# Shaping an antibody Fv against a CsbD-like protein

The starting design is an antibody Fv that rests mainly through its heavy-chain loops on a bacterial CsbD-like domain-containing protein.

Target: MNWDQIEGKWKQFKGSAKEQWGKLTDDDLDRVEGNKDMLAGRIQEAYGVEKEEAHRQVDEWAAGRSDM

Starting design: VH: QVQLVQSGAEVKKPGSSVKVSCKASGGSFSLYPIGWVRQAPGQGLEWVGSVFPLLDTTNYARKFQGRVTITADKSSNIAYMELTSLRFEDTAVYYCARRDYIFPAPDGRGPVTVKDVWGQGTTVTVSS VL: QSALTQPPSASGSPGQSVTISCTGTYNDIGSNNFVSWYQQHAGKVPKLMIFEVSKRPSGVPDRFSGSKSGNTASLTVSGLQAEDEADYYCSSESSTENTRVFGGGTKLTVL

This is the structural model for those sequences.
């Protein structure tokens, strides 16, 4: 699934994102509002990973949402 | 770990309908799409369609549009595929399948991998 | 006819390498990286060997590799072994229809 599809359905995907990134709060995920860079920024802050790694994790997670 | 168990074999007459069930156990039912793939005797794999329970969305192969309905019941963790107006060429084994993605810990390192899960198949025979 | 074109058969001797092609459209292969390869032994359910063009699921040996160039994906099986004799199917997502397509399959024979 590409990010444009996830952005439009972010409310449905927040729970899946919380399972993947358990350090993110419900408030963090609400503020993302389907913005890819915001999600990566929250991951970077919460997990102390580099910006490039946070974006890589977001890209991999997105690719896995609808692969059947 | 997720397992998919399908309903038993069916023998149907031309023009009738069949509804195959696919019960998921272990893991989260809604998290990934459930796809339906068929294989006629001696033939290749053919994608029929899918349902994504999280989004309540379906996609169907163009060939089956108008004859197939795929649903998911989140309360029972069962997906269904119904094929109507059956023809002799619909004789096949029908599989449900799901691909679970396994991510490394967010502050760890490691490759993303997958677990591909297939039901055992349901043989549908269309015979007069 | 299948939306993705594969050769109907391929063969090689033990220890050799074989490459199986999978050709589609820009919308089916060229525009995205959702190519998968499945192995199916007779009477068995399909097994995923490659996902996202070139990635291997855990437990798949590294002698199975995948690549893509333009609208053609390739599966290479190196160091052929007798147990590699099976049918192989490529699959991809259509970027415009949110549907999946399979190739017609390739019967791999180990000589």
């Amino acid at each position: 699934m590409n990010w444009d599809q996830i952005e439009g359905k972010w409310k449905q995907f927040k729970g899946s994102a919380k399972e993947q990134w358990g350090k993110l709060t419900d408030d963090d995920l609400d503020r993302v509002e389907g913005n890819k860079d915001m999600l990566a920024g929250r991951i970077q802050e919460a997990y102390g990973v580099e910006k490039e790694e946070a974006h890589r994790q977001v890209d991999e997670w997105a690719a896995g949402r609808s692969d059947m | 770990q997720v397992q998919l168990v399908q309903s038993g074999a069916e023998v149907k007459k031309p023009g009738s309908s069949v509804k195959v069930s696919c019960k998921a156990s272990g893991g989260s039912f809604s998290l990934y799409p459930i796809g339906w793939v068929r294989q006629a005797p001696g033939q290749g794999l053919e994608w029929v369609g899918s349902v994504f329970p999280l989004l309540d969305t379906t996609n169907y192969a163009r060939k089956f549009q108008g004859r197939v309905t795929i649903t998911a019941d989140k309360s029972s963790n069962i997906a269904y595929m119904e094929l109507t107006s059956l023809r002799f060429e619909d004789t096949a084994v029908y599989y449900c399948a799901r691909r679970d993605y396994i991510f490394p810990a967010p502050d760890g390192r490691g490759p993303v991998t997958v677990k591909d899960v297939w039901g055992q198949g349901t043989t549908v025979t269309v015979s007069s | 006819q299948s939306a993705l074109t594969q050769p109907p058969s391929a063969s090689g001797s033990p220890g050799q390498s074989v490459t199986i092609s999978c050709t589609g459209t820009y919308n089916d292969i060229g525009s995205n990286n959702f190519v998968s390869w499945y192995q199916q032994h007779a009477g068995k359910v399909p097994k995923l060997m490659i996902f996202e063009v070139s990635k291997r699921p855990s437990g798949v040996p590294d002698r199975f590799s995948g690549s893509k160039s333009g609208n053609t994906a390739s599966l290479t099986v190196s160091g052929l072994q007798a147990e590699d004799e099976a049918d192989y199917y490529c699959s991809s997502e259509s970027s415009t229809e949110n549907t999946r397509v399979f190739g017609g399959g390739t019967k791999l024979t180990v000589l």

Heavy-chain Phe52, Leu54 and Leu55 gather around target Phe13. CDR-H3 lays Phe103 against target Gln20, Glu60 and Trp61, and Pro106 against target Trp21 and Tyr47. Both chains meet the target's tail, Arg65 to Met68. Numbering is sequential along each chain.

All structures and outcomes here come from computation, not from experiment. Each variant is built on and compared with the incumbent, the best design so far.

## The tail and the surrounding loops

What happens with heavy-chain R109K and light-chain N98K?

Result: Predicted binding is essentially unchanged, and the incumbent stays. Neither arginine nor lysine at 109 holds a steady contact. Lys98 only brushes target Asn2 and Gln5, much as the asparagine brushed Gln5.

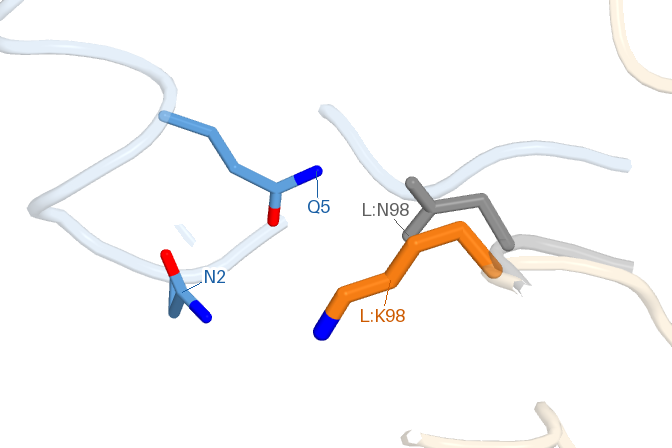
Light-chain N98K near target Asn2 and Gln5, with the old side chain gray, the new one orange and target residues blue. Only one of the repeated predictions is pictured each time, with dashes for its possible hydrogen bonds; some don't hold up in repeat predictions, and the text doesn't count them.

How do heavy-chain P33I and G108S fare?

Result: Predicted binding is improved, and both are carried forward. Ile33 covers target Asp67 as well as Ser66, and Ser108 grazes target Glu53. Heavy-chain Trp47 gains a hydrogen bond to Asp67, while Val37 and Ala97 meet target Met68. Better seating of the tail may outweigh the contacts lost at target Arg65.

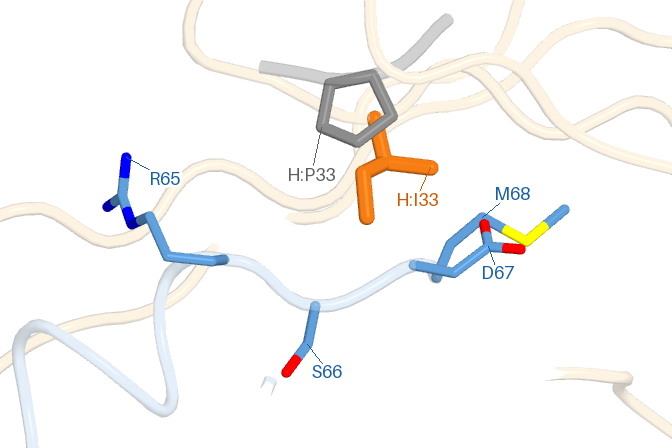
Heavy-chain P33I beside target Arg65 to Met68.

What follows from the heavy-chain reversion I33P, together with L55I and V112A?

Result: The calculation favors this variant, which becomes the incumbent. Ile55 keeps leucine's contacts with target Lys9, Gln12 and Phe13. Ala112 adds a backbone hydrogen bond to target Glu60, perhaps because a smaller side chain allows a closer approach. Pro33 touches target Asp67, which gains a hydrogen bond from heavy-chain Ser50 and loses Trp47's. No single change can be credited.

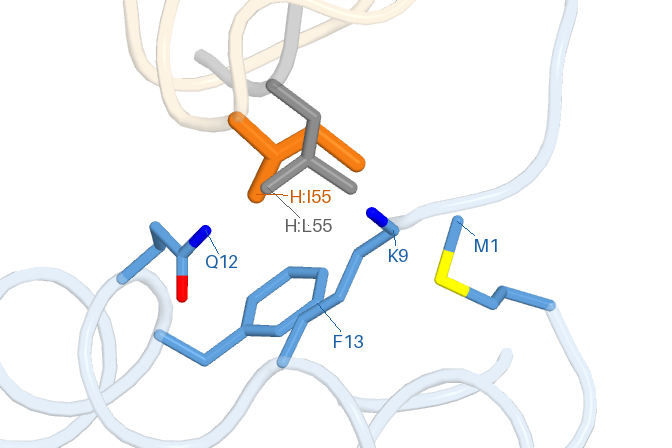
Heavy-chain L55I with target Met1, Lys9, Gln12 and Phe13.

What about heavy-chain P111K and A112G with light-chain F34Y?

Result: Predicted binding is reduced, so the incumbent stands. Lys111 loses proline's faint contacts, and Gly112 loses the packing and hydrogen bond at target Glu60. Tyr34 keeps target Ala63 but leaves Ser66. Trading proline and alanine for more flexible residues may loosen CDR-H3.

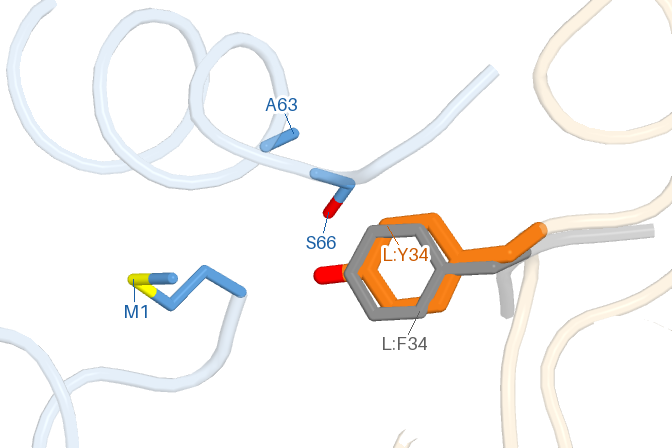
Light-chain F34Y with target Met1, Ala63 and Ser66.

How does the interface respond to heavy-chain S50G and N59K plus light-chain R100L?

Result: Predicted binding holds about level, and nothing is adopted. Gly50 gives up a hydrogen bond to target Asp67, and Leu100 loses arginine's grip on the tail. Lys59 turns a hydrogen bond to Asp67 into a salt bridge, which may compensate.

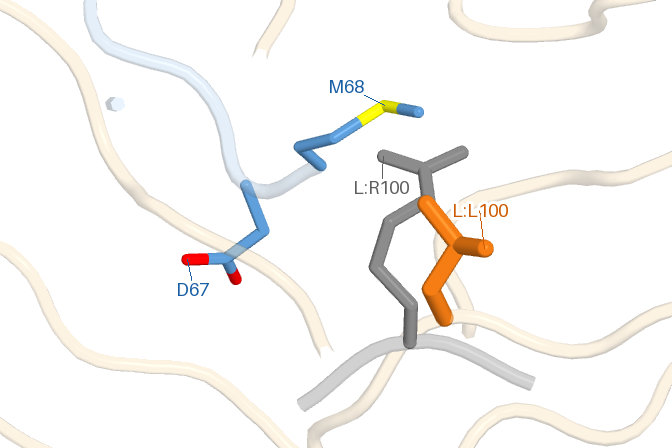
Light-chain R100L beside target Asp67 and Met68.

What comes of heavy-chain P33K and R109E?

Result: The pair is predicted to diminish binding sharply and is dropped. Lys33 touches target Ser66 and Met68 instead of Asp67, which loses its hydrogen bonds from heavy-chain Ser50 and Asn59. Glu109 abandons arginine's contact with target Glu53, plausibly through charge repulsion.

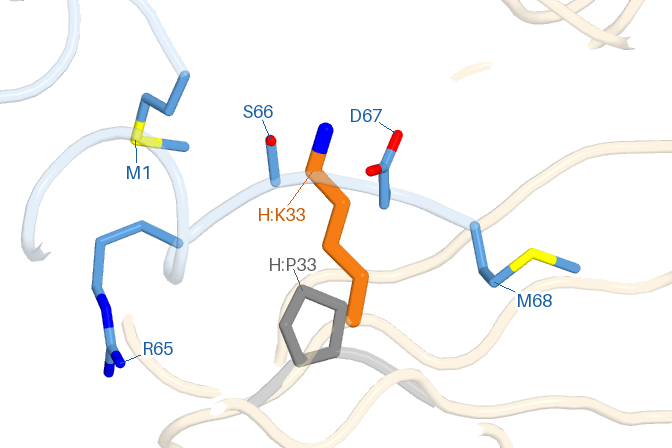
Heavy-chain P33K with target Met1 and Arg65 to Met68.

Where do heavy-chain L31I and light-chain E93Y lead?

Result: Predicted binding is improved, giving a new incumbent. Ile31 keeps the backbone hydrogen bond to target Arg65 but leaves Ser16, and Tyr93 has no steady contact. The direct contacts explain little. Glu93 lay near target Asp67 in the previous two variants, so removing its negative charge may help.

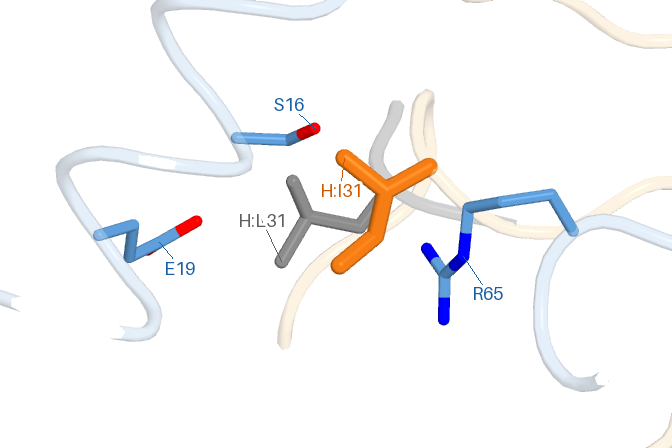
Heavy-chain L31I with target Ser16, Glu19 and Arg65.

## CDR-H3 and the Phe13 patch

What is the effect of heavy-chain R99I and G110P?

Result: The calculation strongly disfavors them and finds no reliable pose, so the incumbent remains. Arg99 had packed against target Met68 and hydrogen-bonded to its backbone, a bond isoleucine's side chain cannot make. Gly110 had bonded through its backbone to target Arg56, and proline may distort that arrangement.

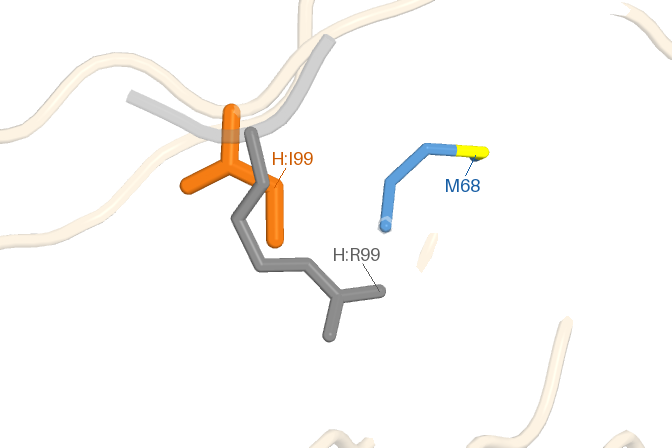
Heavy-chain R99I, laid onto the earlier design's pose, beside target Met68.

How do heavy-chain I55L and R109K behave together?

Result: Predicted binding is greatly reduced, the pose becomes uncertain, and both are discarded. In the incumbent, Ile55 contacts target Met1, Lys9, Gln12 and Phe13, while Arg109 reaches target Val49 and Glu53. Leu55 and Lys109 were tolerated earlier, so their effects may depend on context, but the contacts leave the size of this loss unexplained.

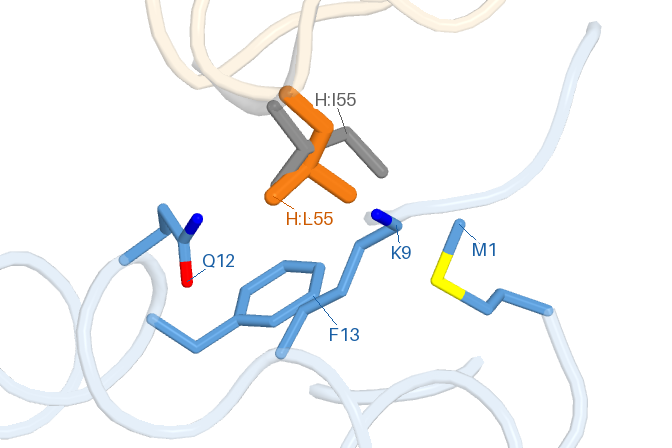
Heavy-chain I55L, laid onto the earlier design's pose, with target Met1, Lys9, Gln12 and Phe13.

What do heavy-chain L54Y and D107W bring?

Result: They are predicted to diminish binding markedly, leaving the incumbent in place. Leu54 lay against target Gln12 and Phe13, whereas Tyr54 only skims Gln12 and Gly15, suggesting the ring fits poorly. Trp107 packs against target Tyr47 more fully than aspartate did, evidently without making up the difference.

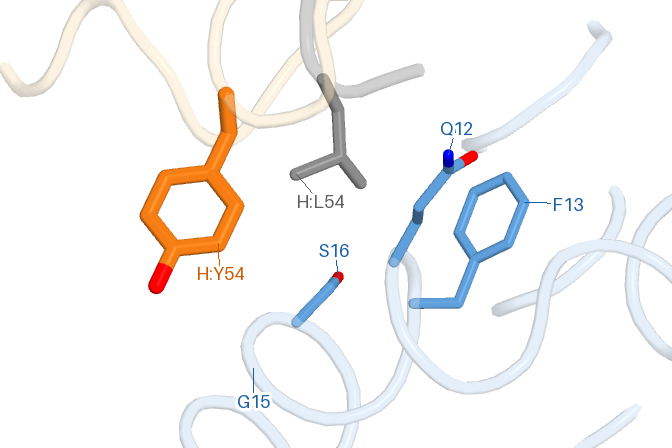
Heavy-chain L54Y with target Gln12, Phe13, Gly15 and Ser16.

And heavy-chain S28T with P33R?

Result: This variant is heavily disfavored by the calculation and is set aside, with no dependable pose. Ser28 only grazed target Glu19, but Pro33 nestled against target Arg65, Ser66 and Asp67. As with lysine, a long, positive side chain at 33 may crowd the tail.

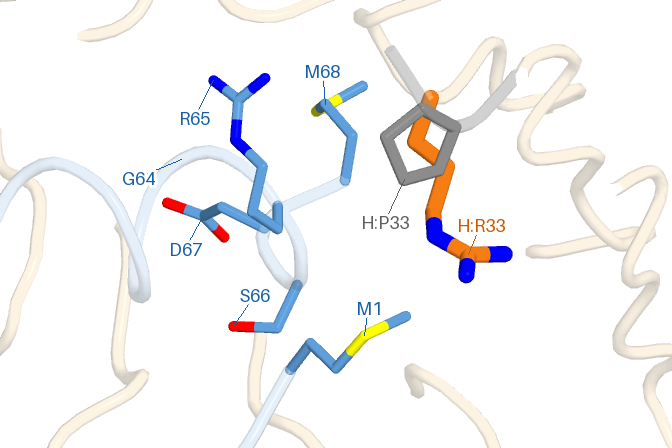
Heavy-chain P33R with target Met1 and Gly64 to Met68.

What happens with heavy-chain F52P and N59W?

Result: Predicted binding is severely reduced, and the incumbent is kept. Pro52 loses the ring's contacts with target Met1, Phe13 and Arg65, and Trp59 loses a light touch on target Asp67. The pose shifts, probably in part because the ring bridged the target's first helix and its tail.

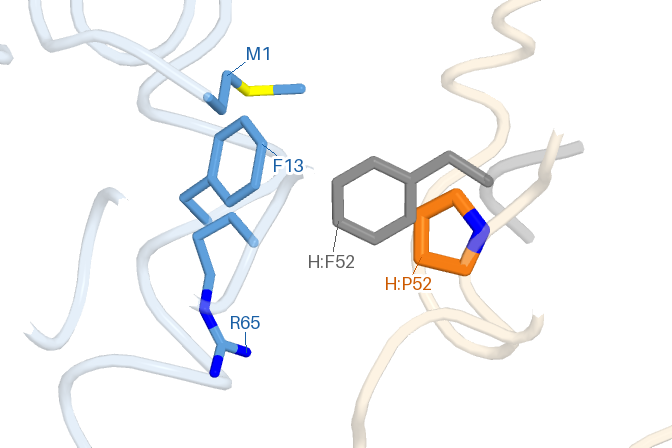
Heavy-chain F52P with target Met1, Phe13 and Arg65.

How do heavy-chain Y32T and P106I turn out?

Result: The calculation strongly disfavors the pair, which has no trustworthy pose and is not retained. Tyr32 only just reached target Arg65. Pro106 rested on target Trp21 and Tyr47 and made a backbone hydrogen bond to Gln57, so losing its rigid ring is the likelier cause.

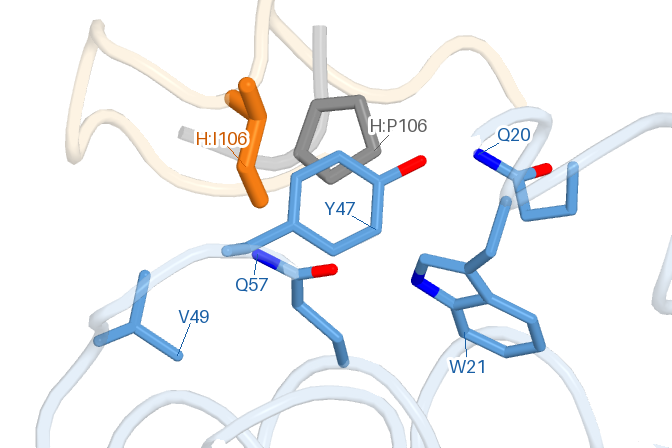
Heavy-chain P106I with target Gln20, Trp21, Tyr47, Val49 and Gln57.

## Around Arg65 and along the helices

What follows from heavy-chain I31E and F52Y?

Result: They are predicted to boost binding, and both enter the incumbent. Glu31 keeps the backbone bond to target Arg65 and adds a salt bridge to it, plus a hydrogen bond to target Ser16, though it sits near the like-charged Glu19. Tyr52 preserves phenylalanine's packing and also hydrogen-bonds to Arg65. Polar partners appear to suit this arginine.

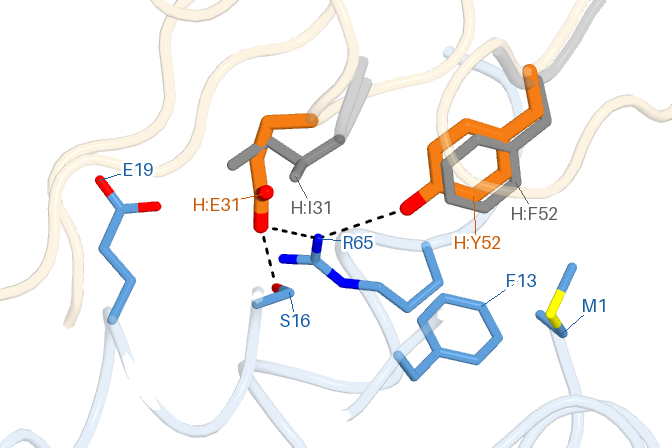
Heavy-chain F52Y and I31E with target Met1, Phe13, Ser16, Glu19 and Arg65.

What about heavy-chain L54I, R109K and A112G?

Result: Predicted binding is much reduced, so the incumbent holds. Ile54 adds target Gln12 to its Phe13 contact. However, Lys109 loses arginine's hydrogen bond to the backbone of target Gly48 and its packing against Glu53. Gly112 keeps its bond to target Glu60 but loses the packing. These losses may unsettle CDR-H3.

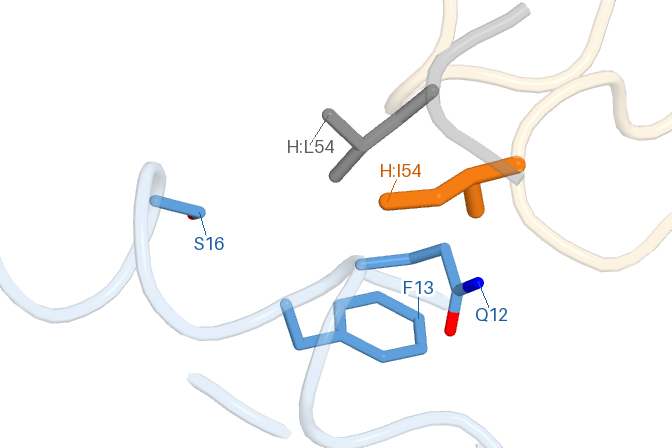
Heavy-chain L54I with target Gln12, Phe13 and Ser16.

What do heavy-chain P111Y and light-chain R100M do?

Result: Predicted binding is roughly unchanged, and the incumbent stays. Tyr111 leans on target Arg56, which proline only brushed. Met100 still touches target Asp67 but lacks arginine's hydrogen bonds to the tail's backbone. Gain and loss may cancel.

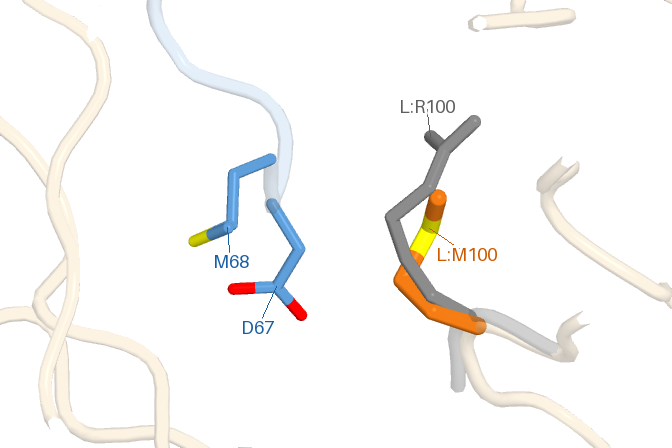
Light-chain R100M beside target Asp67 and Met68.

## The design and the target's preferences

The overall best design carries heavy-chain L31E, F52Y, L55I, G108S and V112A with light-chain E93Y. Its predicted binding is greatly improved over the start, and its interface is modelled with confidence.

Final design: VH: QVQLVQSGAEVKKPGSSVKVSCKASGGSFSEYPIGWVRQAPGQGLEWVGSVYPLIDTTNYARKFQGRVTITADKSSNIAYMELTSLRFEDTAVYYCARRDYIFPAPDSRGPATVKDVWGQGTTVTVSS VL: QSALTQPPSASGSPGQSVTISCTGTYNDIGSNNFVSWYQQHAGKVPKLMIFEVSKRPSGVPDRFSGSKSGNTASLTVSGLQAEDEADYYCSSYSSTENTRVFGGGTKLTVL

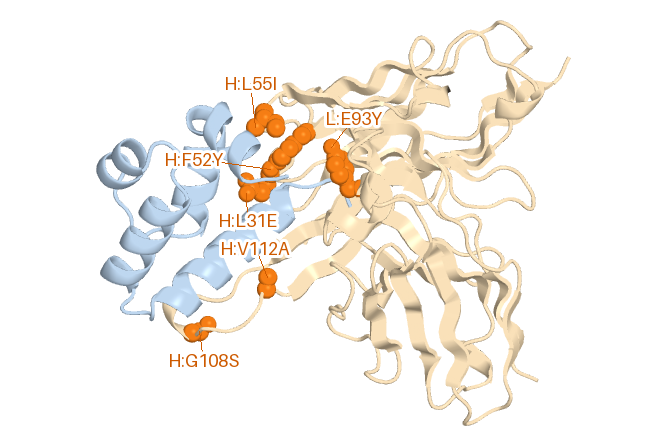
The final complex, with the target pale blue, the binder pale orange and side chains that differ from the start as orange spheres.

At target Phe13, the predictions favor an aromatic ring at heavy-chain 52, backed by aliphatic Leu54 and Ile55. At target Arg65, they favor heavy-chain Glu31 and Tyr52 together. The rest of the tail suits a compact residue at heavy-chain 33, hydrogen-bond donors near Asp67, and heavy-chain Arg99 and framework aromatics around Met68. Along the helices, the preferred CDR-H3 keeps Phe103 and Pro106 against the target's aromatics, Arg109 by its Glu53, flexible Gly110 by its Arg56 and small Ala112 on its Glu60.

In the heavy chain, the predictions argue against long, positive residues at 33, proline at 52, tyrosine at 54, glycine at 112, and replacing Pro106 or an engaged Arg109. Negative charge near target Asp67 also looks unhelpful. Because these changes were all tried in combination, each preference remains an inference.